Interviewer: The target is the Apple domain of human plasma kallikrein: CHRDIYKGVDMRGVNFNVSKVSSVEECQKRCTSNIRCQFFSYATQTFHKAEYRNNCLLKYSPGGTPTAIKVLSNVESGFSLKPC

The starting antibody Fv, numbered sequentially along each chain, is: VH: EVQLVESGGGLVQPGGSLRLSCAASGFTLDDSEMNWVRQAPGKGLEWVGEITDYFGLFTTHYAESVKGRFTISRDDSKNSLYLQMNSLKTEDTAVYYCARIGSPYYDYDDKNPYEAPWGQGTTVTVSS VL: DIVMTQTPLSLSVTPGQPASISCKSSQSLLLGDGSSNFNWVLQKPGQSPQRLIYELSNLDSGVPDRFSGSGSGTDFTLKISRVEAEDVGVYYCMQDDNGVTFGQGTKLEIK

A model of the two together, with the target as the first chain:
Amino acid sequence: CHRDIYKGVDMRGVNFNVSKVSSVEECQKRCTSNIRCQFFSYATQTFHKAEYRNNCLLKYSPGGTPTAIKVLSNVESGFSLKPC
Amino acid sequence: EVQLVESGGGLVQPGGSLRLSCAASGFTLDDSEMNWVRQAPGKGLEWVGEITDYFGLFTTHYAESVKGRFTISRDDSKNSLYLQMNSLKTEDTAVYYCARIGSPYYDYDDKNPYEAPWGQGTTVTVSS
Amino acid sequence: DIVMTQTPLSLSVTPGQPASISCKSSQSLLLGDGSSNFNWVLQKPGQSPQRLIYELSNLDSGVPDRFSGSGSGTDFTLKISRVEAEDVGVYYCMQDDNGVTFGQGTKLEIK
Repeated sequence: CHRDIYKGVDMRGVNFNVSKVSSVEECQKRCTSNIRCQFFSYATQTFHKAEYRNNCLLKYSPGGTPTAIKVLSNVESGFSLKPC
Repeated sequence: EVQLVESGGGLVQPGGSLRLSCAASGFTLDDSEMNWVRQAPGKGLEWVGEITDYFGLFTTHYAESVKGRFTISRDDSKNSLYLQMNSLKTEDTAVYYCARIGSPYYDYDDKNPYEAPWGQGTTVTVSS
Repeated sequence: DIVMTQTPLSLSVTPGQPASISCKSSQSLLLGDGSSNFNWVLQKPGQSPQRLIYELSNLDSGVPDRFSGSGSGTDFTLKISRVEAEDVGVYYCMQDDNGVTFGQGTKLEIK
């Protein structure tokens, strides 16, 4: 069970949903409520490009964990709370 | 050494088409912001468009003056950026640069994260 | 589109004297962390453009520390504390917040 929000990183995987939300907590809630979502990345309001701001990206991978961790400013990533 | 080299410019008649290429070396195009910028003779810089790859999501964005006529694409296997220009007008006459614009903080795997290279440009002349 | 407006459009400076170029954006470029998606680009005579300053005030590699950038939200300034002959060229302000937009350019000359 991984409750923490990891700042400054993009967790790579298969993006299957992109939506606008107002907080990383709402993004995690959406991931937790979605049966396919294993982890997520959230672009904050300060993200470099305006079109990506507030994007909640829901993700999965075959192994259940991110396929890569990329440093990316103004991004916060986390896991589904379903296992909790 | 980080380098961008444009090619494919030339003389074309109004209504014609042309494809520009931009070969990158010293860095990879994945996880980057790549741009085309042009400069008409004796004029300032004008942005043409961008292709970005944040989160593995490819998006393109174009200046209003070229929307619907120009298409940016990328081939990661050739480490190259392309600009397809259709329905060319005399107003499109310019030197075309490819460039990595903006902060390179998005991909720490990039060997040169703070560099913002511009190519030397390729000239497109649209004239009857 | 975000419009970038530079003043002056032309500047003639005695070597060793300071220079200042202003740029105004039509929309705030301020980010929540106090930085801005604002840059300065120089095109020297006969050369391709090259970035001087990124994210408001950060000097690119190899740019002398006599250059500085500052601003807040919509009003930005490039300063050269002592102009040298190698500084001649056209200076463009540039936003990269939503697409990319350049100012009209300021031509710096030595008199």

Designer: Every structure and binding outcome here is computed rather than measured.

Interviewer: Does heavy-chain T59K weaken or strengthen binding?

Designer: Neither; predicted binding is about steady, so threonine stays. In CDR-H2 it hydrogen-bonds to target Glu51 and Tyr52, whereas lysine only grazes target Val18 and Glu51. The antibody shifts, and new contacts from heavy-chain Tyr54 may compensate.

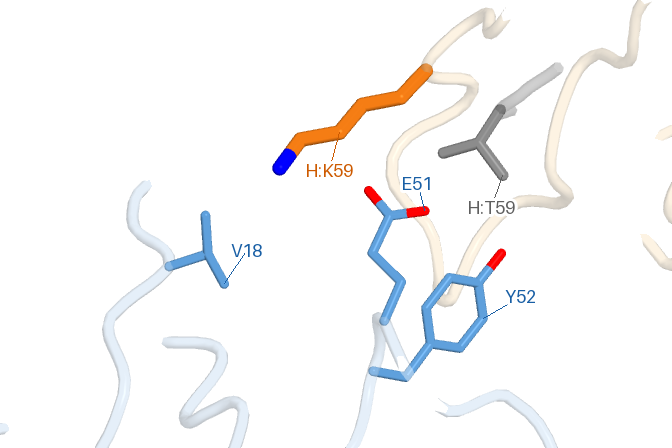
Heavy-chain T59K, with the old side chain gray, the new one orange, and target Val18, Glu51 and Tyr52 blue. These views use one predicted model apiece and draw its polar contacts as dashes; some don't hold up in repeat predictions, and the text doesn't count them.

Interviewer: Would the heavy-chain Y54I mutant be preferred over the running best?

Designer: No, the starting design is predicted to bind better. This CDR-H2 tyrosine rests against target Phe47 and Tyr52. Isoleucine contacts target Asn15 instead, in a shifted pose, suggesting that the ring helps seat the loop on that aromatic patch.

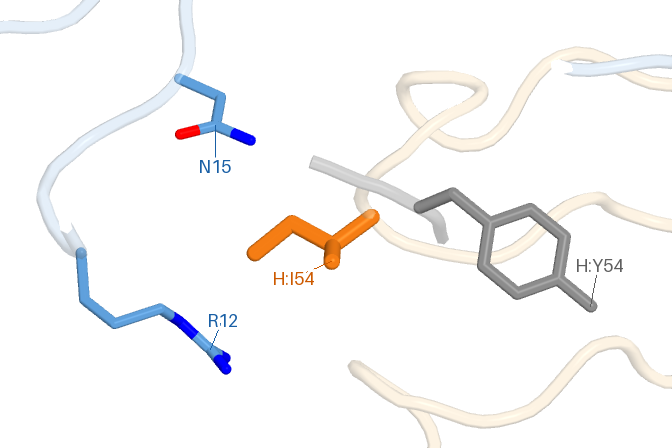
Heavy-chain Y54I near target Arg12 and Asn15, with the old binder overlaid on the new pose.

Interviewer: If heavy-chain T52W and Y105F were adopted, would they be worth keeping?

Designer: No, predicted binding declines. Tryptophan trades threonine's hydrogen bond to target Tyr52 for broader packing, and phenylalanine settles against target His48 and Leu72. But heavy-chain Asp31 loses its salt bridge to target Arg12, and heavy-chain Tyr54 leaves target Phe47. The added bulk may disturb its neighbours.

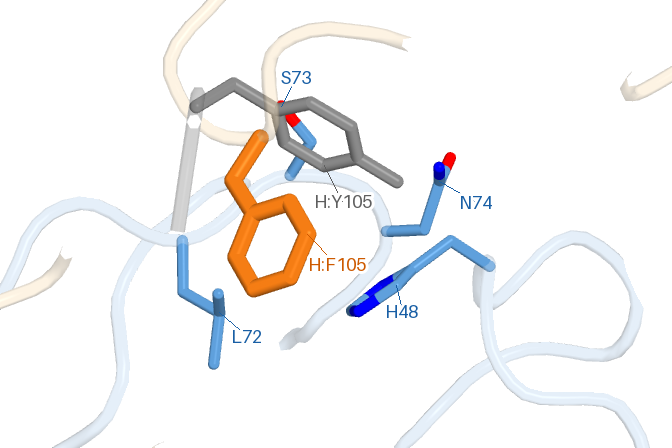
Heavy-chain Y105F with target His48, Leu72, Ser73 and Asn74.

Interviewer: Does heavy-chain T59W weaken or strengthen binding?

Designer: It weakens predicted binding. Tryptophan covers target Glu51 and Tyr52 but hydrogen-bonds only to the latter, and the salt bridge from heavy-chain Asp31 to target Arg12 disappears. Since lysine is tolerated, rigid bulk seems a likelier problem than the loss of threonine.

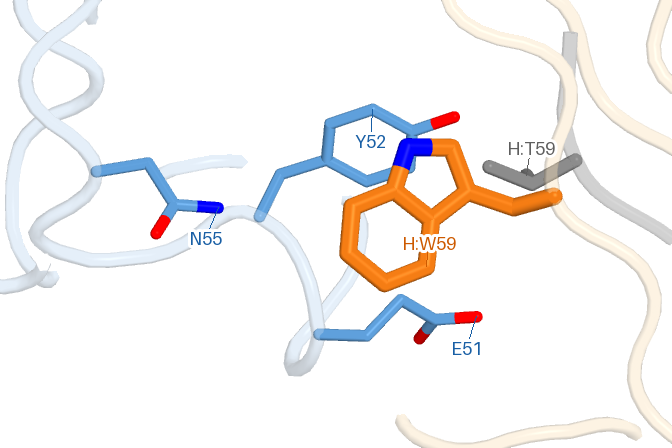
Heavy-chain T59W with target Glu51, Tyr52 and Asn55.

Interviewer: Would light-chain G32S be preferred over the running best?

Designer: Yes, it is predicted to bind far better and becomes the running best. Glycine in CDR-L1 merely brushes target Thr46, while serine lies against target Gln45 and hydrogen-bonds to it. A small hydroxyl side chain appears well matched to that polar residue.

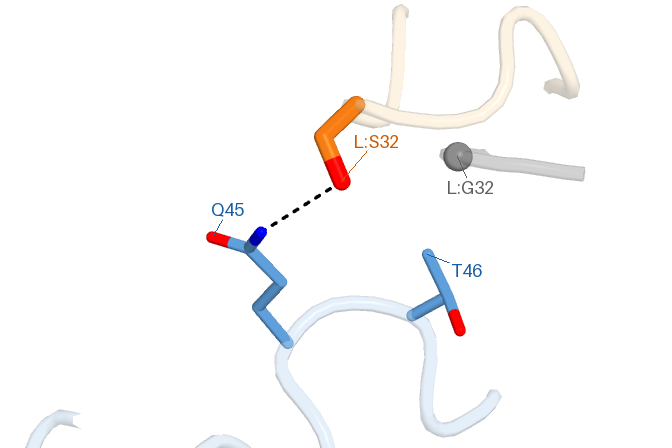
Light-chain G32S with target Gln45 and Thr46.

Interviewer: Would heavy-chain Y105N and Y106L, with light-chain D96H, be worth keeping?

Designer: No, modelled binding declines sharply. The new CDR-H3 residues reach target Val71, Leu72 and Ser73, but histidine in CDR-L3 loses aspartate's hydrogen bonds to target His48. Removing that acid may be costly, though this mutant cannot separate the three mutations.

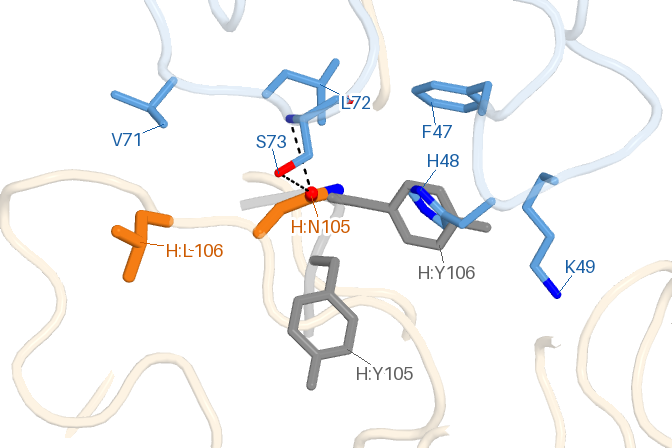
Heavy-chain Y105N and Y106L with target His48, Val71, Leu72 and Ser73.

Interviewer: Does heavy-chain E33Y weaken or strengthen binding?

Designer: It weakens computed binding. The CDR-H1 glutamate forms a salt bridge with target Lys49. Tyrosine lies against target His48 and Lys49, but a neutral ring apparently cannot replace the charge pairing.

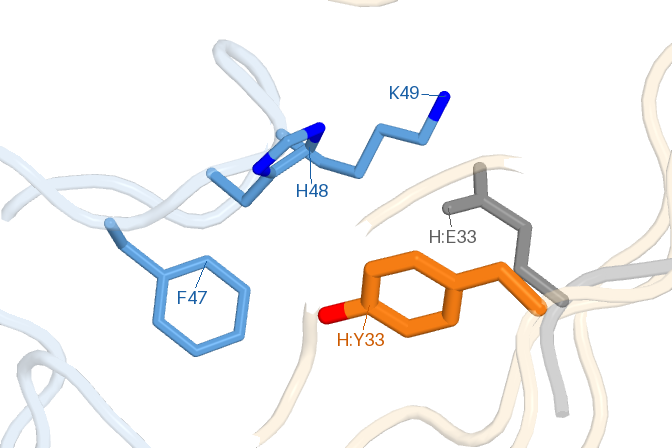
Heavy-chain E33Y with target Phe47, His48 and Lys49.

Interviewer: Would a mutant with heavy-chain F55V and Y106T and light-chain L31E be preferred?

Designer: No, the running best is predicted to bind far better. The mutant cannot be placed reliably, so its contacts are unknown. Heavy-chain Phe55 normally fills a largely hydrophobic pocket including target Ala43, Phe47, Tyr52, Leu57, Leu72 and Val75. Valine may be too small for it, but changing light-chain Leu31, against target Thr46, or heavy-chain Tyr106, near target Val71, could also contribute.

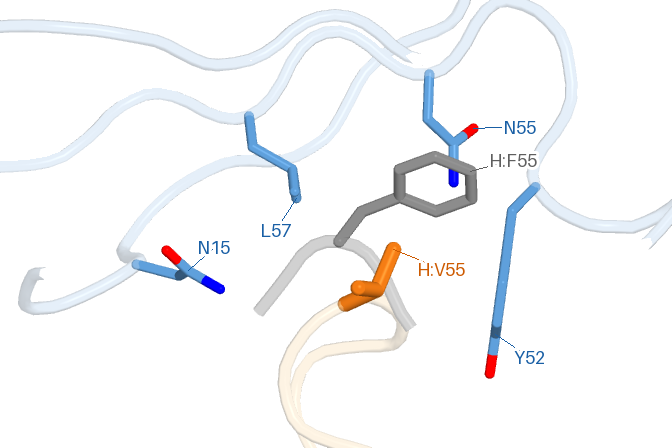
Heavy-chain F55V near target Asn15, Tyr52, Asn55 and Leu57, with the old binder overlaid on the new pose.

Interviewer: Would heavy-chain E33Y, Y105L and Y108V be worth keeping together?

Designer: No, predicted binding declines. In a shifted pose, tyrosine hydrogen-bonds to target Lys49 and Glu51, leucine meets target Phe47 and Tyr52, and valine gives up the contact with target Val71. Target Lys49 loses its salt bridges from heavy-chain positions 33 and 50, which may outweigh the gains.

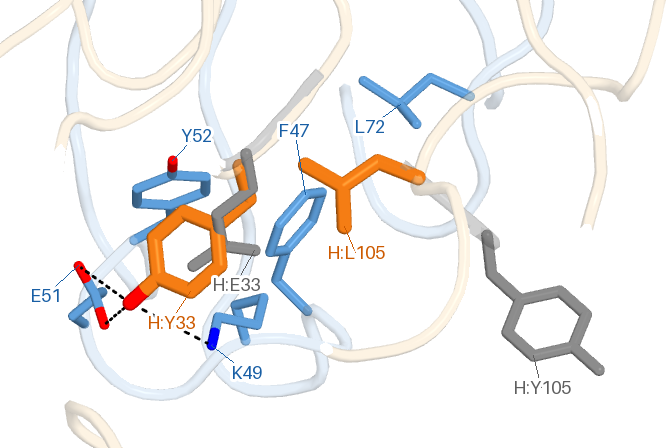
Heavy-chain E33Y and Y105L near target Phe47, Lys49, Glu51 and Tyr52, with the old binder overlaid on the new pose.

Interviewer: Does heavy-chain S103I weaken or strengthen binding?

Designer: Neither; the prediction is about level, and the mutation is not kept. Serine in CDR-H3 has no lasting contact, while isoleucine reaches target His48 and Leu72. Losses elsewhere, including the hydrogen bond from heavy-chain Thr59 to target Tyr52, may offset that packing.

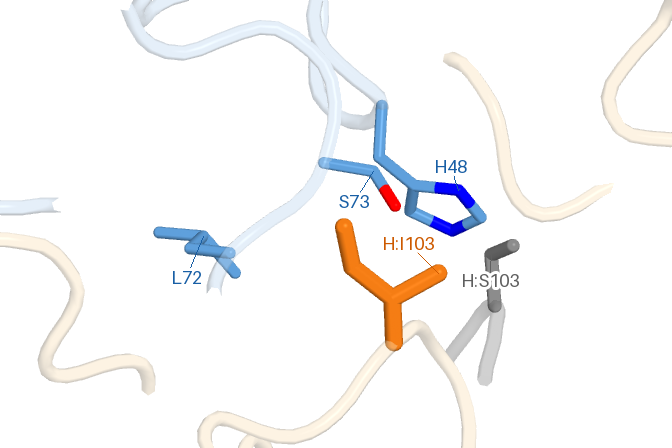
Heavy-chain S103I with target His48, Leu72 and Ser73.

Interviewer: Would heavy-chain L57I plus S103I be preferred over the running best?

Designer: Yes, the pair is predicted to bind better, and both carry forward. Heavy-chain Ile103 meets target His48, and heavy-chain Tyr105 gains packing against target Lys70. In CDR-H2, Ile57 only skims target Asn15, where leucine sat more closely. Since S103I alone changes little, L57I or the combination seems responsible, though the contacts don't show how.

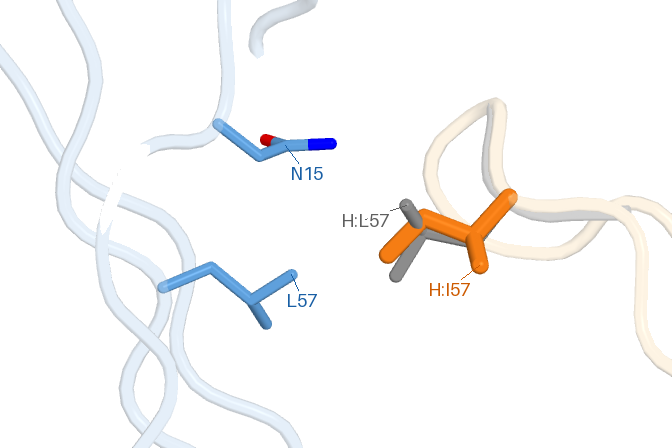
Heavy-chain L57I with target Asn15 and Leu57.

Interviewer: If light-chain D33N and D97E were adopted, would they be worth keeping?

Designer: Not especially; predicted binding barely changes, so they are left out. Asparagine still rests on target Thr46, and glutamate retains the salt bridge to target Arg53 and the backbone hydrogen bond to target Ala50. Both seem to do the same jobs as the aspartates.

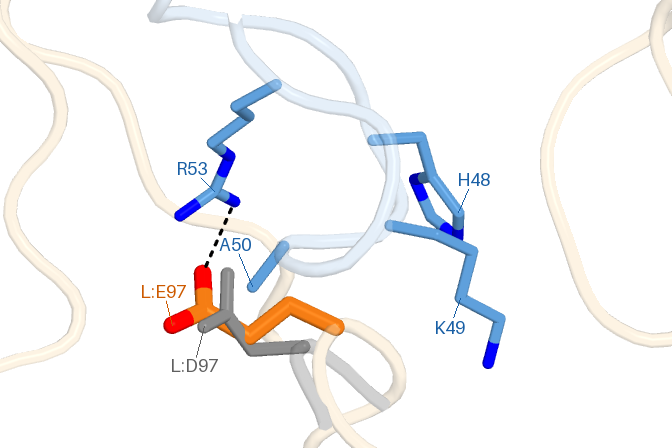
Light-chain D97E with target His48, Lys49, Ala50 and Arg53.

Interviewer: Does light-chain D96N weaken or strengthen binding?

Designer: It weakens predicted binding greatly. Aspartate hydrogen-bonds to target His48 and, through the backbone, to Lys49, while asparagine hardly reaches either. The two side chains are almost the same size, which points to negative charge as the important feature beside this histidine and lysine.

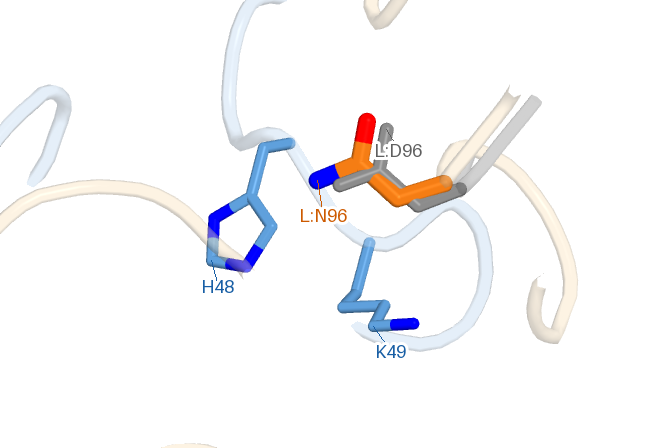
Light-chain D96N with target His48 and Lys49.

Interviewer: Would heavy-chain T52S with G56E be preferred?

Designer: No, the running best is expected to bind far better. There, threonine hydrogen-bonds to target Tyr52 and glycine lightly touches target Arg12. The mutant has no dependable placement, so contacts cannot explain the drop. CDR-H2 may need glycine's backbone freedom, but neither mutation is isolated.

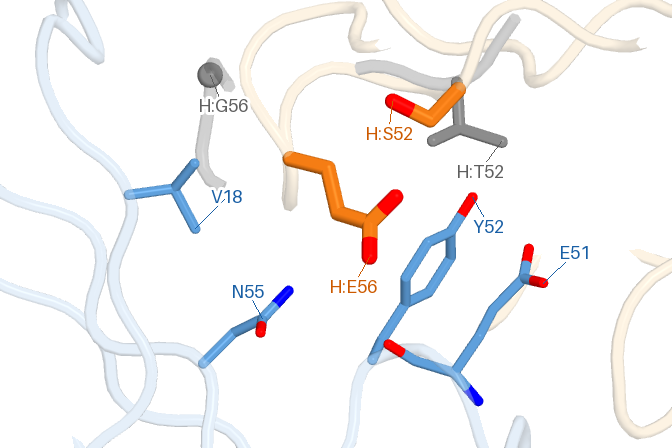
Heavy-chain G56E and T52S near target Val18, Glu51, Tyr52 and Asn55, with the old binder overlaid on the new pose.

Interviewer: Would light-chain N37S be worth keeping?

Designer: Not especially; computed binding hardly moves, and asparagine stays. Either residue at this CDR-L1 position sits against target His48 and hydrogen-bonds to its backbone and side chain, so a small polar group appears sufficient.

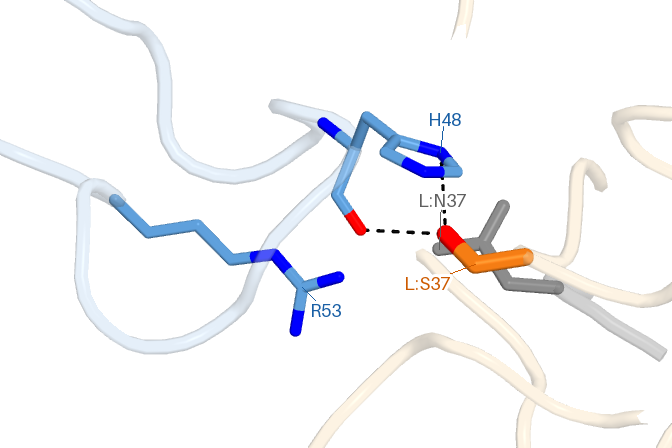
Light-chain N37S with target His48 and Arg53.

Interviewer: Do heavy-chain I101M and light-chain L59R and D97E together weaken or strengthen binding?

Designer: They strengthen predicted binding, and all three join the running best. The first two positions, in CDR-H3 and CDR-L2, have no stable target contact before or after, and glutamate keeps aspartate's links to target Ala50 and Arg53. Elsewhere, heavy-chain Tyr108 gains a backbone hydrogen bond with target Ile69, and heavy-chain Glu33 gains a hydrogen bond to target His48 as light-chain Asp96 loses its own. The benefit may be indirect, and no single mutation can be credited.

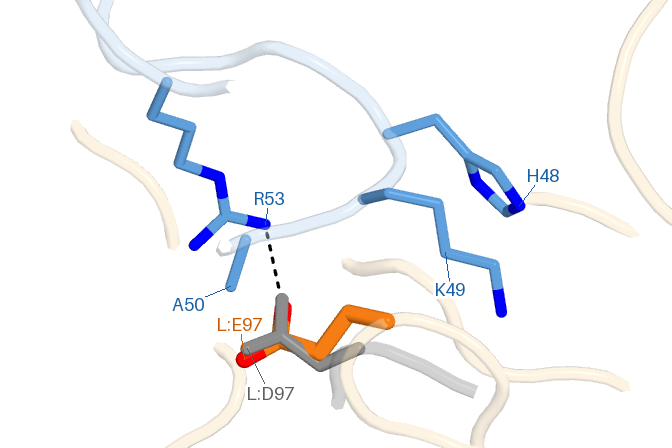
Light-chain D97E with target His48, Lys49, Ala50 and Arg53.

Interviewer: Would light-chain E97Y be preferred over the running best?

Designer: No, the glutamate version is predicted to bind better. Tyrosine loses both the salt bridge to target Arg53 and the backbone bond to target Ala50. Since aspartate and glutamate each maintain them, an acid probably holds this part of CDR-L3 in place.

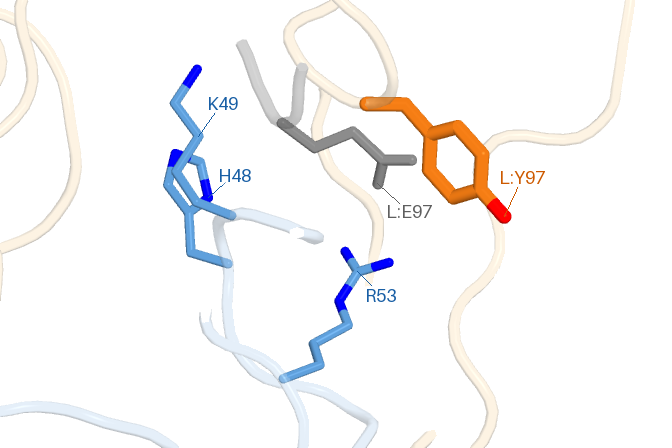
Light-chain E97Y with target His48, Lys49 and Arg53.

Interviewer: If heavy-chain I103S were adopted, would it be worth keeping?

Designer: No, predicted binding declines. Returning to serine removes isoleucine's packing against target His48 and Leu72. That hydrophobic contact appears useful here, although S103I alone makes little difference in the earlier design, so its value seems to depend on the other mutations.

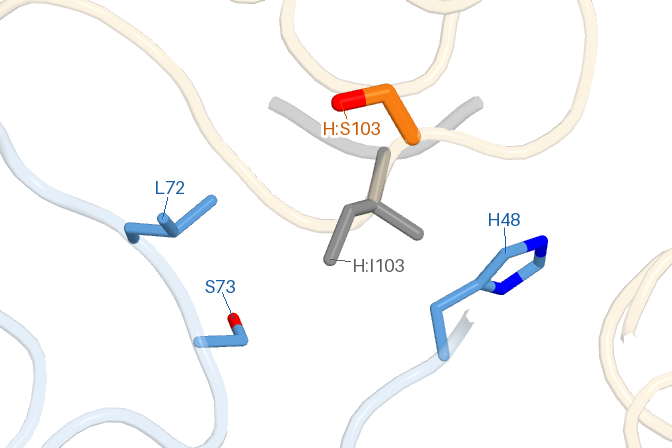
Heavy-chain I103S with target His48, Leu72 and Ser73.

Interviewer: Which design is best overall?

Designer: The one with heavy-chain L57I, I101M and S103I and light-chain G32S, L59R and D97E. It is predicted to bind far better than the start, with a confidently modelled interface. Its sequence is: VH: EVQLVESGGGLVQPGGSLRLSCAASGFTLDDSEMNWVRQAPGKGLEWVGEITDYFGIFTTHYAESVKGRFTISRDDSKNSLYLQMNSLKTEDTAVYYCARMGIPYYDYDDKNPYEAPWGQGTTVTVSS VL: DIVMTQTPLSLSVTPGQPASISCKSSQSLLLSDGSSNFNWVLQKPGQSPQRLIYELSNRDSGVPDRFSGSGSGTDFTLKISRVEAEDVGVYYCMQDENGVTFGQGTKLEIK

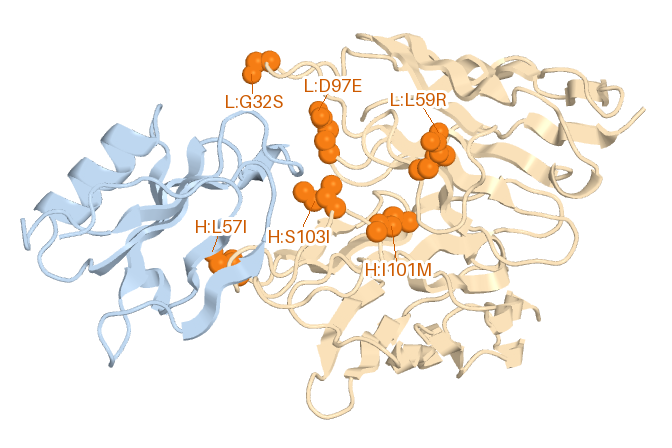
The whole final complex, with the target pale blue, the binder pale orange and side chains that differ from the start as orange spheres.

Interviewer: What does this target want from a binder?

Designer: The predictions favor an aromatic anchor flanked by acids. Heavy-chain Phe55 fills the hydrophobic pocket, with heavy-chain Tyr54 against target Phe47 and Tyr52. Heavy-chain Glu33 and Glu50 pair with target Lys49, and heavy-chain Asp31 with target Arg12 and Lys70. Light-chain Asp96 sits beside target His48, and either acid at light-chain 97 meets target Arg53.

They also favor serine at light-chain 32 for target Gln45, a small polar residue at light-chain 37 for target His48 and, alongside the other retained mutations, isoleucine at heavy-chain 103. They argue against neutralizing heavy-chain 33 or light-chain 96 or 97, replacing heavy-chain Tyr54 with isoleucine, or putting tryptophan at heavy-chain 59. Shrinking heavy-chain Phe55 or altering heavy-chain Thr52 or Gly56 also looks risky, though that evidence comes only from combined mutations.